The target is a bacterial protein containing a PAS fold-4 domain.

Target sequence: MVDEVTLRAVLDSLPEEIVLVGPDHVIRYMNRFAKEQYAKEGGEALVGRSIFDCHNERSCALIREAWARLVAGEDETLMSENEKRRLYLRAVRDPQGRLLGYYEWYERLTPRGQPPASPEGGPKAL

Starting design, a 94-residue minibinder: MSESEKEAKKAREAVVKFIKKAAESYKKEEGETKSLKALFSNLIKLVESLEKASAIDTTFAEDLPYILKVYAKKYGLDFEELKKHFDRVKKELQ

The predicted pose of the binder on its target:
Amino acid sequence: MVDEVTLRAVLDSLPEEIVLVGPDHVIRYMNRFAKEQYAKEGGEALVGRSIFDCHNERSCALIREAWARLVAGEDETLMSENEKRRLYLRAVRDPQGRLLGYYEWYERLTPRGQPPASPEGGPKAL
Amino acid sequence: MSESEKEAKKAREAVVKFIKKAAESYKKEEGETKSLKALFSNLIKLVESLEKASAIDTTFAEDLPYILKVYAKKYGLDFEELKKHFDRVKKELQ
């Protein structure tokens, strides 16, 4: 039996940022790593703000495009990438499959690049 | 979750359902617009009603074109053409 305190502690122990955003695009939760990573941008004070207040227009359009694909049923959508990392939006769903929001997920690239398991079984390259 | 947040979530789900049905209907009818016209009319009336009741906000309205585009692509439809039908129905209701 796992309570909220323990679940929050697990999230806070991750060496990755977790930023939970609601379907209204408002930041609902940041784990400890995320608060530290974004301390200069406001840290914990970012909770309760629209994610669009923290991004330029191009990034906002990319978020809306990725979000629309999650709304249509995808569980993970590639939003952007560079030579070091890929940024995804990932759906948060309840047991009935209803979309509760999303979070950002960074995948670190290795020298040979190992993509996540392809949902479509596509080519080895990105 | 507050009552206002619960109502906004239900409203978004209803709007998305109508968009999905509109895209499905357009595909099934192979360009005939009879069911599409009715579905877009219902969608527009729903959105207007929800906006007047403050059950949805402007950030959700900004998501609508992106959601329509995804469903158009999902069903192999021309988004620009599907949007033209939507815009025409919207104009006819004014």
């Amino acid at each position: 039996m796992v309570d909220e305190v323990t679940l929050r502690a697990v999230l806070d122990s991750l060496p990755e940022e977790i930023v939970l955003v609601g379907p209204d695009h408002v930041i609902r939760y940041m784990n400890r790593f995320a608060k530290e990573q974004y301390a200069k941008e406001g840290g914990e004070a970012l909770v309760g703000r629209s994610i669009f207040d923290c991004h330029n227009e191009r990034s906002c359009a990319l978020i809306r495009e990725a979000w629309a694909r999650l709304v249509a049923g995808e569980d993970e959508t590639l939003m952007s990438e560079n030579e070091k990392r890929r940024l995804y939006l990932r759906a948060v769903r309840d047991p009935q499959g209803r979309l509760l929001g999303y979070y950002e997920w960074y995948e670190r690239l290795t020298p040979r690049g190992q993509p996540p398991a392809s949902p479509e079984g596509g080519p080895k390259a990105l | 979750m507050s009552e206002s947040e619960k109502e906004a979530k239900k409203a978004r789900e209803a709007v998305v359902k109508f968009i999905k049905k509109a895209a499905e209907s357009y595909k099934k009818e192979e360009g005939e617009t009879k069911s599409l016209k009715a579905l877009f009319s219902n969608l527009i009336k729903l959105v207007e009603s929800l906006e007047k009741a403050s059950a949805i906000d402007t950030t959700f309205a900004e998501d609508l074109p992106y959601i329509l585009k995804v469903y158009a692509k999902k069903y192999g439809l021309d988004f620009e053409e599907l949007k033209k039908h939507f815009d025409r129905v919207k104009k006819e209701l004014q």

The site centers on a target helix carrying charged R64, E65 and R69 alongside nonpolar W67, A68, V71 and A72. Nearby are strand residues H25 and R28 and loop residues P23, D24 and R98.

All structures and outcomes here are predictions, with no binding measurements behind them. Each variant is made from the best design so far, called the template.

## E62N + V70N

Binder E62 forms a salt bridge with target R64, and binder V70 rests against target A68 and R69. Does E62→N + V70→N hurt or help binding?

Result: It is predicted to hurt badly. No reliable binding pose emerges, plausibly because a charge pair and a nonpolar contact go at once.

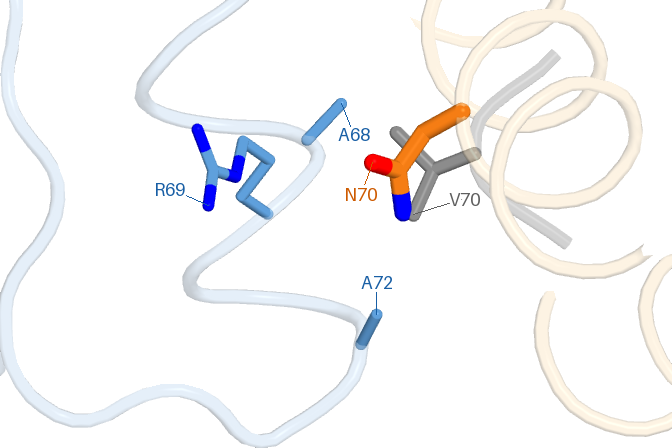
V70→N beside target A68, R69 and A72, with the old side chain gray, the new one orange and target residues blue. In every panel, a dashed line is a polar contact in that particular model; the discussion ignores those that don't recur across predictions.

## Y71F + L93G

Binder Y71 touches target A72, while L93, in binder helix 4, has no lasting target contact. Does Y71→F + L93→G weaken or strengthen binding?

Result: Neither; predicted binding holds steady, and the template stays. F71 still meets A72, suggesting that this contact needs no hydroxyl.

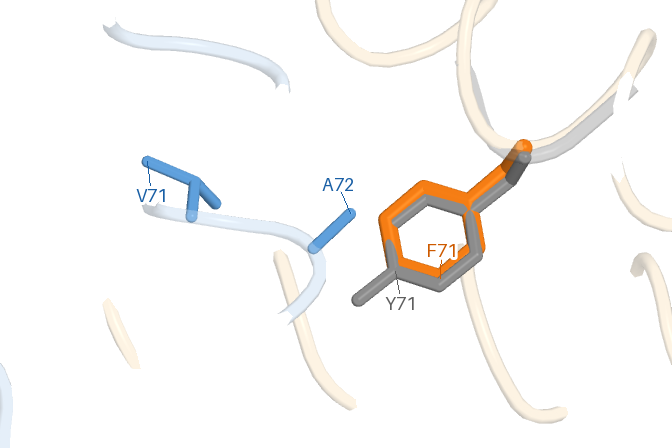
Y71→F beside target V71 and A72.

## E62N

How would E62→N alone, replacing an acid paired with target R64, change the interaction?

Result: It would be expected to weaken it. Neutral N62 only grazes R64, and binder T59 loses a hydrogen bond to that arginine. The missing charge is the likely cause.

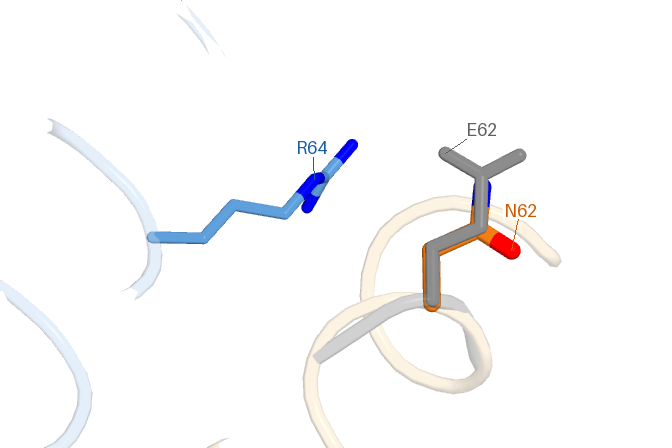
E62→N beside target R64.

## E5K + D63N

Binder E5 pairs with target R28, while binder D63 bridges to target R64 and hydrogen-bonds to H25. Were the binder to carry E5→K + D63→N, how would it fare?

Result: Likely far worse than the template, with no dependable pose predicted. Removing two acids that face arginines may explain this, though their effects cannot be separated.

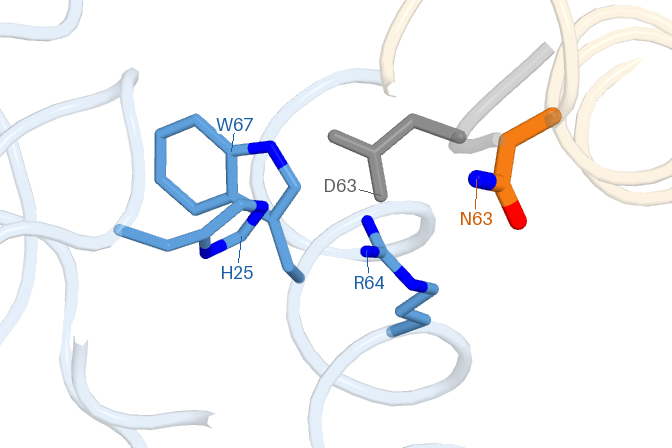
D63→N with target H25, R64 and W67, the variant overlaid on the template's pose.

## R12V

R12, in binder helix 1, lies against target P23 and D24. Does R12→V hurt or help binding?

Result: It helps in the prediction, and this becomes the template. V12 makes no lasting contact, but the binder shifts, bringing its L46 onto target V71 and its L50 onto P23 and D24. Binder E5 and V16 lose their contacts, and T59 a hydrogen bond. Removing the long arginine may allow a better seating.

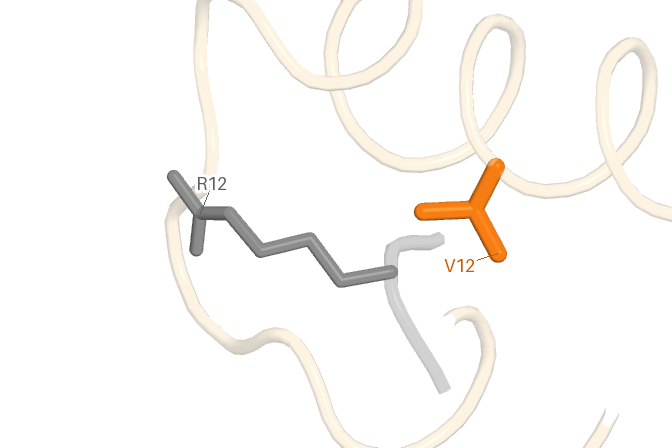
R12→V, with the old binder overlaid on the new pose.

## I67V + V70Y

Binder I67 sits on target A68 and V71, next to binder V70 on A68 and R69. Does I67→V + V70→Y weaken or strengthen binding?

Result: It sharply weakens predicted binding. V67 keeps only A68. Y70 trades A68 for target A72 and hydrogen-bonds to target E74, while binder K74 loses its bond to the A72 backbone. Together, the size changes probably spoil a close fit.

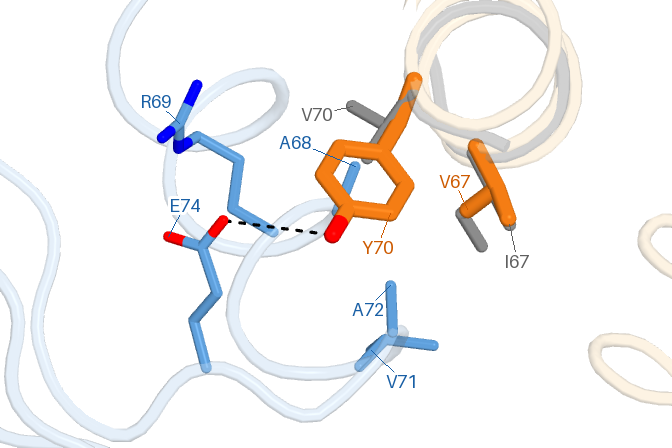
I67→V + V70→Y among target A68, R69, V71, A72 and E74.

## E3L + L46F

Binder E3 has no regular partner, while binder L46 leans on target W67 and V71. How would E3→L + L46→F change the interaction?

Result: It is predicted to strengthen it, and both substitutions enter the template. The pose shifts, with L3 just brushing target D24 and R28 and F46 holding no consistent contact. These contacts do not explain the gain.

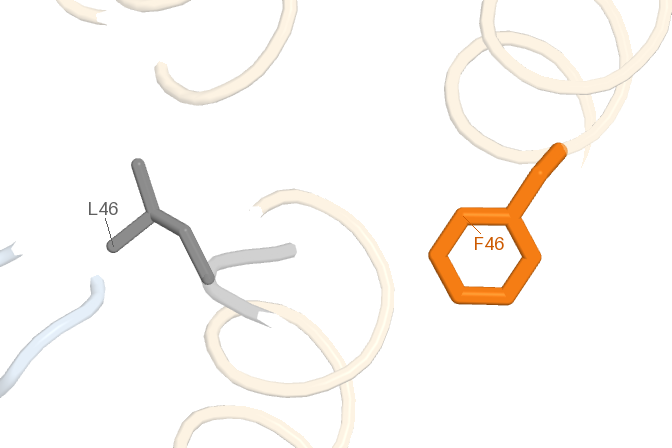
L46→F, with the old binder overlaid on the new pose.

## Y66D

Binder Y66 lies across target R64 and E65. Were the binder to carry Y66→D, how would it fare?

Result: Far worse than the template, by prediction. D66 puts a negative charge against E65, so repulsion is a likely cause, though the ring is also gone.

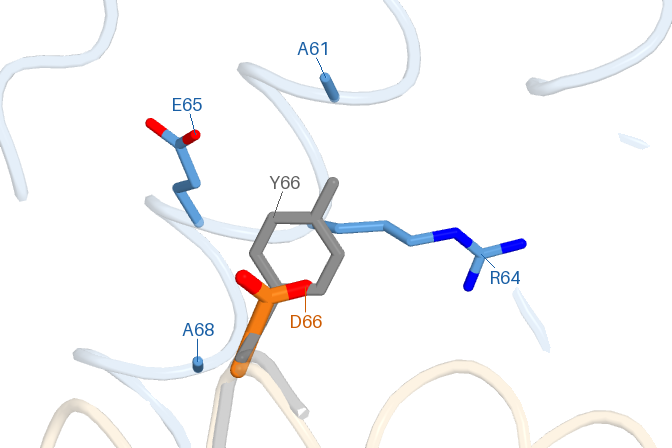
Y66→D beside target A61, R64, E65 and A68.

## E62G + V70Y

Binder E62 pairs with target R64, and binder V70 covers target A68 and R69. Does E62→G + V70→Y hurt or help binding?

Result: It hurts modelled binding greatly. The pose moves, G62 hardly reaches R64, Y70 leaves A68 for target A72, and binder K74 loses its hydrogen bond. Both substitutions may contribute.

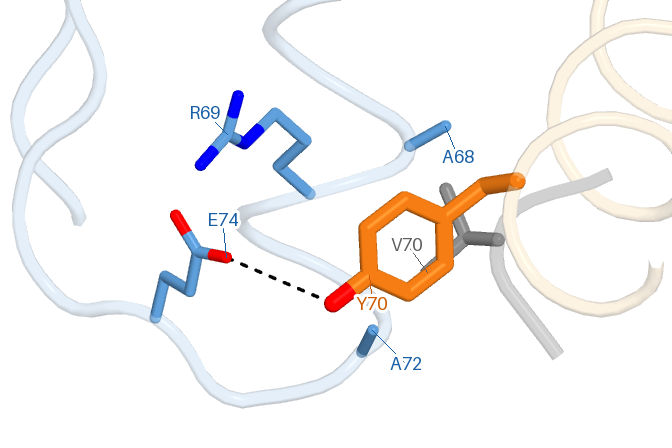
V70→Y beside target A68, R69, A72 and E74.

## E51D + E62G

Binder loop residue E51 has no steady partner, while binder E62 holds target R64. Does E51→D + E62→G weaken or strengthen binding?

Result: It weakens computed binding. In a shifted pose, D51 gains a salt bridge to target R28, which apparently cannot make up for the one lost at R64. Glycine may also destabilize binder helix 3.

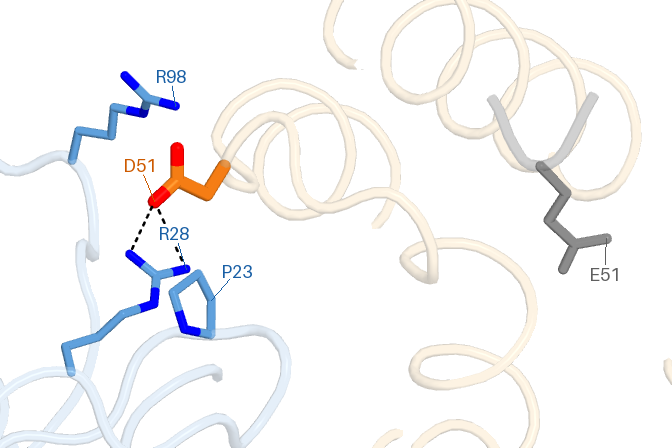
E51→D with target P23, R28 and R98, the old binder overlaid on the new pose.

## V70Y + E81I

Binder V70 contacts target A68 and R69, whereas binder E81 is off the interface. How would V70→Y + E81→I change the interaction?

Result: It would be expected to weaken it greatly. Y70 gives up A68 and bonds to target E74, while binder K74 releases target A72. I81 makes no contact, so suspicion falls on the tyrosine.

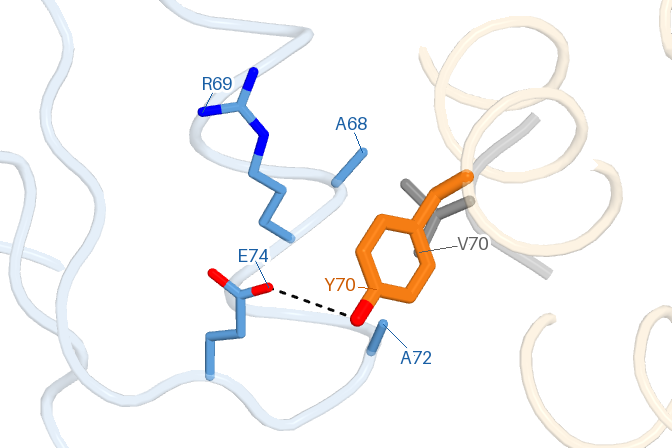
V70→Y with target A68, R69, A72 and E74.

## V70Y

Were the binder to carry only V70→Y, replacing the valine over target A68 and R69, how would it fare?

Result: Far worse than the template in the prediction, so this substitution is damaging by itself. Y70 touches target R69 and A72, but binder K74's hydrogen bond is not lost this time. Every Y70 variant loses that position's contact with A68, suggesting that the ring is too large for valine's spot.

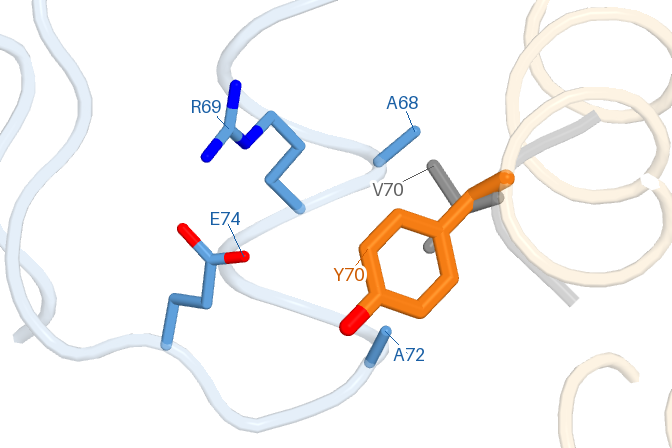
V70→Y alone, near target A68, R69, A72 and E74.

## E62D + I67V

Binder E62 bridges to target R64, and binder I67 touches target A68 and V71. Does shortening both, with E62→D + I67→V, hurt or help binding?

Result: Neither, as modelled, and the template is unchanged. Both residues keep their contacts, probably because one remains acidic and the other nonpolar.

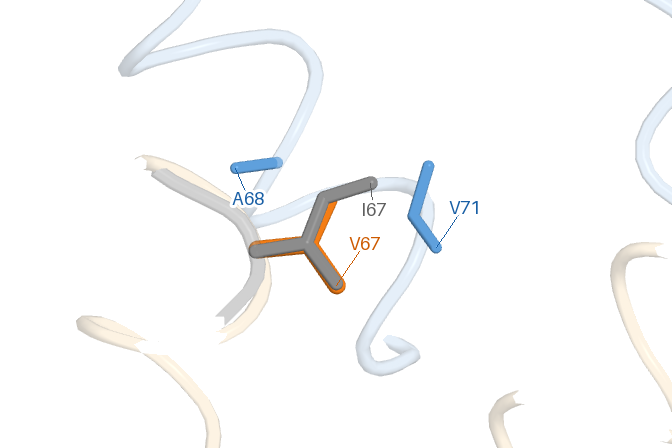
I67→V beside target A68 and V71.

## E51D + A61N

Neither E51 nor A61 of the binder contacts the target consistently. Does E51→D + A61→N weaken or strengthen binding?

Result: It strengthens predicted binding, and both are carried forward. The pose shifts and D51 forms a salt bridge with target R98, while N61 stays uninvolved. Binder S54 settles on target D24, and binder A55 on P23 and D24. This wider hold on the target's loops may explain the gain, but neither substitution can take sole credit.

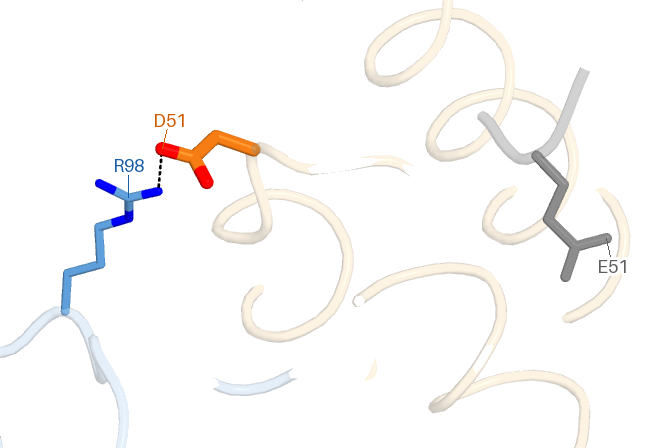
E51→D with target R98, the old binder overlaid on the new pose.

## S54T

Binder S54 now touches and hydrogen-bonds to target D24. How would S54→T change the interaction?

Result: It likely wouldn't change predicted binding, and serine stays. T54 makes the same contacts, presumably because it too offers a hydroxyl.

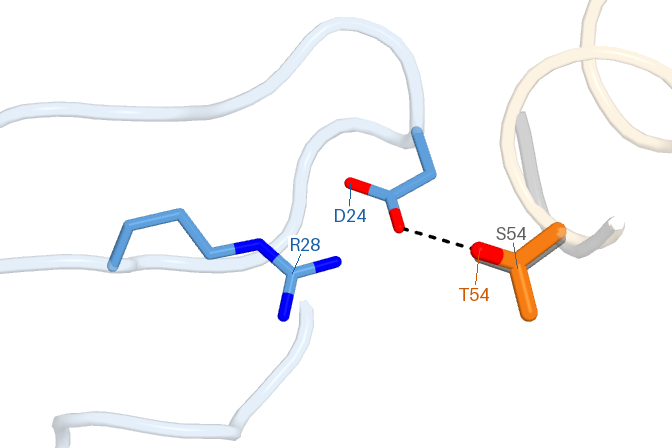
S54→T beside target D24 and R28.

## K52A + E62D

Binder K52 sits near another positive charge, target R28, and binder E62 pairs with target R64. Were the binder to carry K52→A + E62→D, how would it fare?

Result: It is predicted to be on par with the template, which is kept. A52 removes the like-charge pairing, while D62 touches R64 without a salt bridge. The effects may be small, or may cancel.

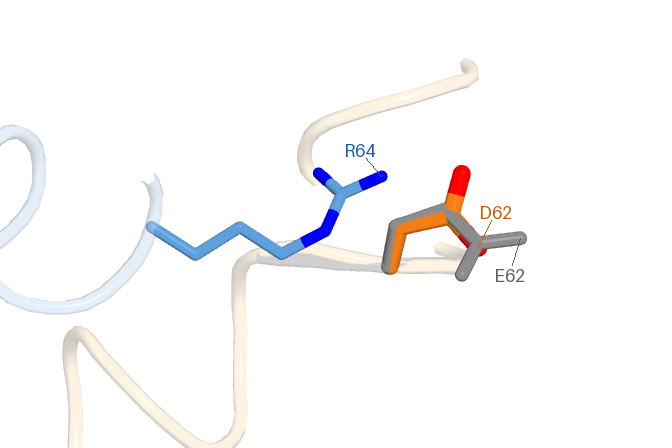
E62→D beside target R64.

## F46K + S49D

In the current template, binder F46 rests on target W67 and V71, and binder S49 lies against target R98 with a backbone hydrogen bond. Does F46→K + S49→D hurt or help binding?

Result: It is predicted to hurt. K46 keeps only V71, and D49 scarcely meets R98 despite their opposite charges. Losing aromatic packing, the hydrogen bond or both probably accounts for the drop.

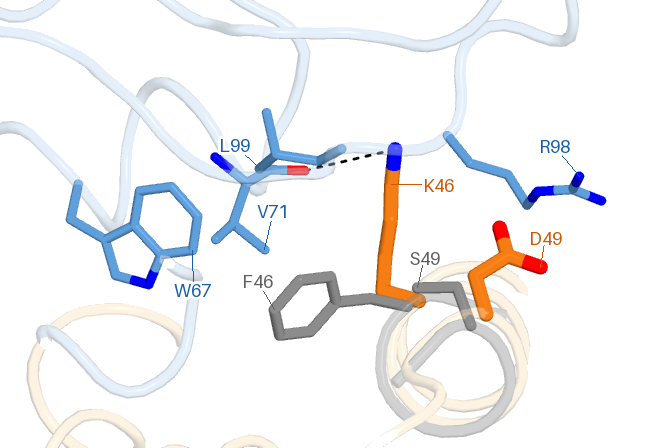
F46→K + S49→D among target W67, V71, R98 and L99.

## K52D + E62D

Binder K52 neighbors target R28, and binder E62 bridges to target R64. Does K52→D + E62→D weaken or strengthen binding?

Result: Neither; computed binding is steady, and the template stands. D52 pairs with R28 but also approaches the target's acidic D24, so repulsion may offset attraction. D62 again touches R64 without bridging.

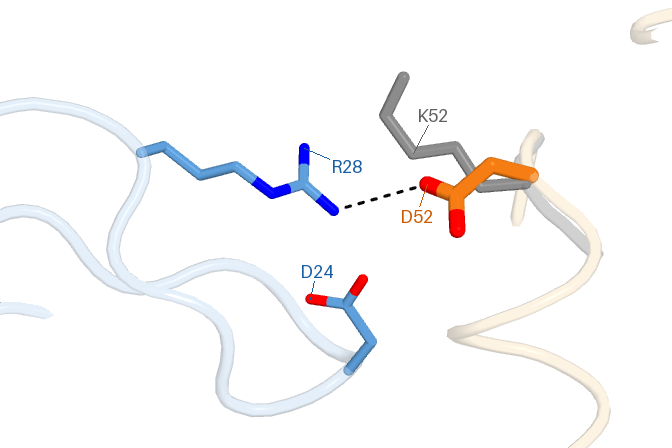
K52→D beside target D24 and R28.

## Y66N

How would Y66→N, replacing the binder ring that covers target R64 and E65, change the interaction?

Result: It is expected to leave it about the same, and tyrosine stays. N66 only skims target R64, E65 and A68, while binder T58 gains contact with target D24 and binder D63 with target W67. Asparagine is close to aspartate in size, so the earlier Y66→D penalty probably comes from charge.

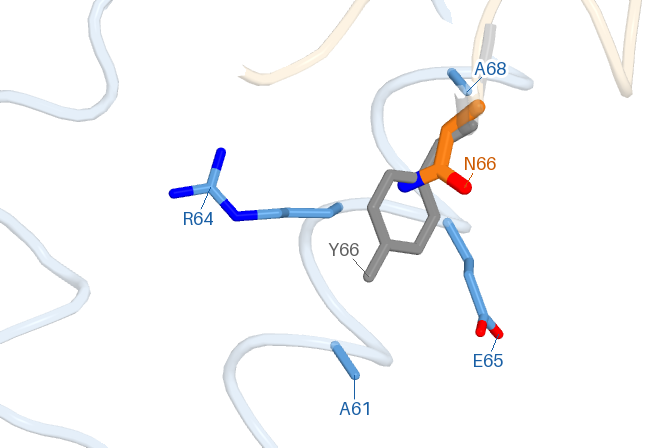
Y66→N beside target A61, R64, E65 and A68.

## What this target wants

The best design carries E3→L + R12→V + L46→F + E51→D + A61→N. It is predicted to bind far better than the starting design, with a confidently modelled interface.

Final sequence: MSLSEKEAKKAVEAVVKFIKKAAESYKKEEGETKSLKALFSNLIKFVESLDKASAIDTTFNEDLPYILKVYAKKYGLDFEELKKHFDRVKKELQ

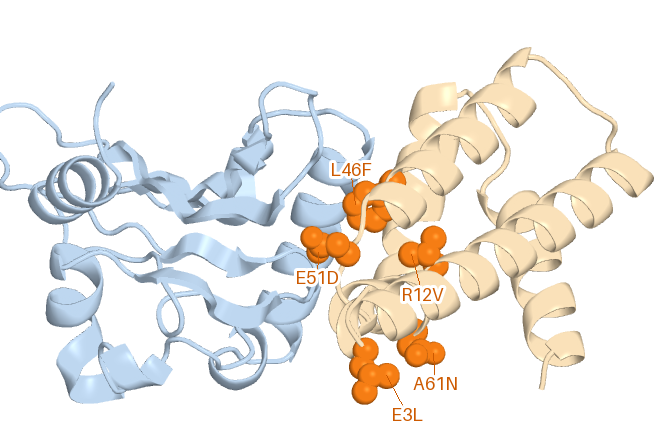
The final complex, with the target pale blue, the binder pale orange and side chains that differ from the start as orange spheres.

The predictions favor an interface built on binder helix 3. Compact nonpolar side chains at 67 and 70 fit around target A68, a ring at 71 covers target A72, and binder K74 bonds to that alanine's backbone. Acids at binder 62 and 63 face target R64, with either glutamate or aspartate tolerated at 62.

Around this core, the favored design sets its F46 on target W67 and V71, its S49 and D51 against target R98, and its L50 and A55 on target P23. A serine or threonine hydroxyl at binder 54 suits target D24. Valine is favored over arginine at binder 12 despite making no lasting contact. Every gain comes with a shift in pose, so a substitution's own contacts tell only part of the story.

In the binder, the predictions argue against bulky tyrosine at 70, a neutral residue at 62 and the pairing of lysine at 46 with aspartate at 49. Position 66 accepts tyrosine or asparagine, but a negative charge there, next to target E65, is best avoided.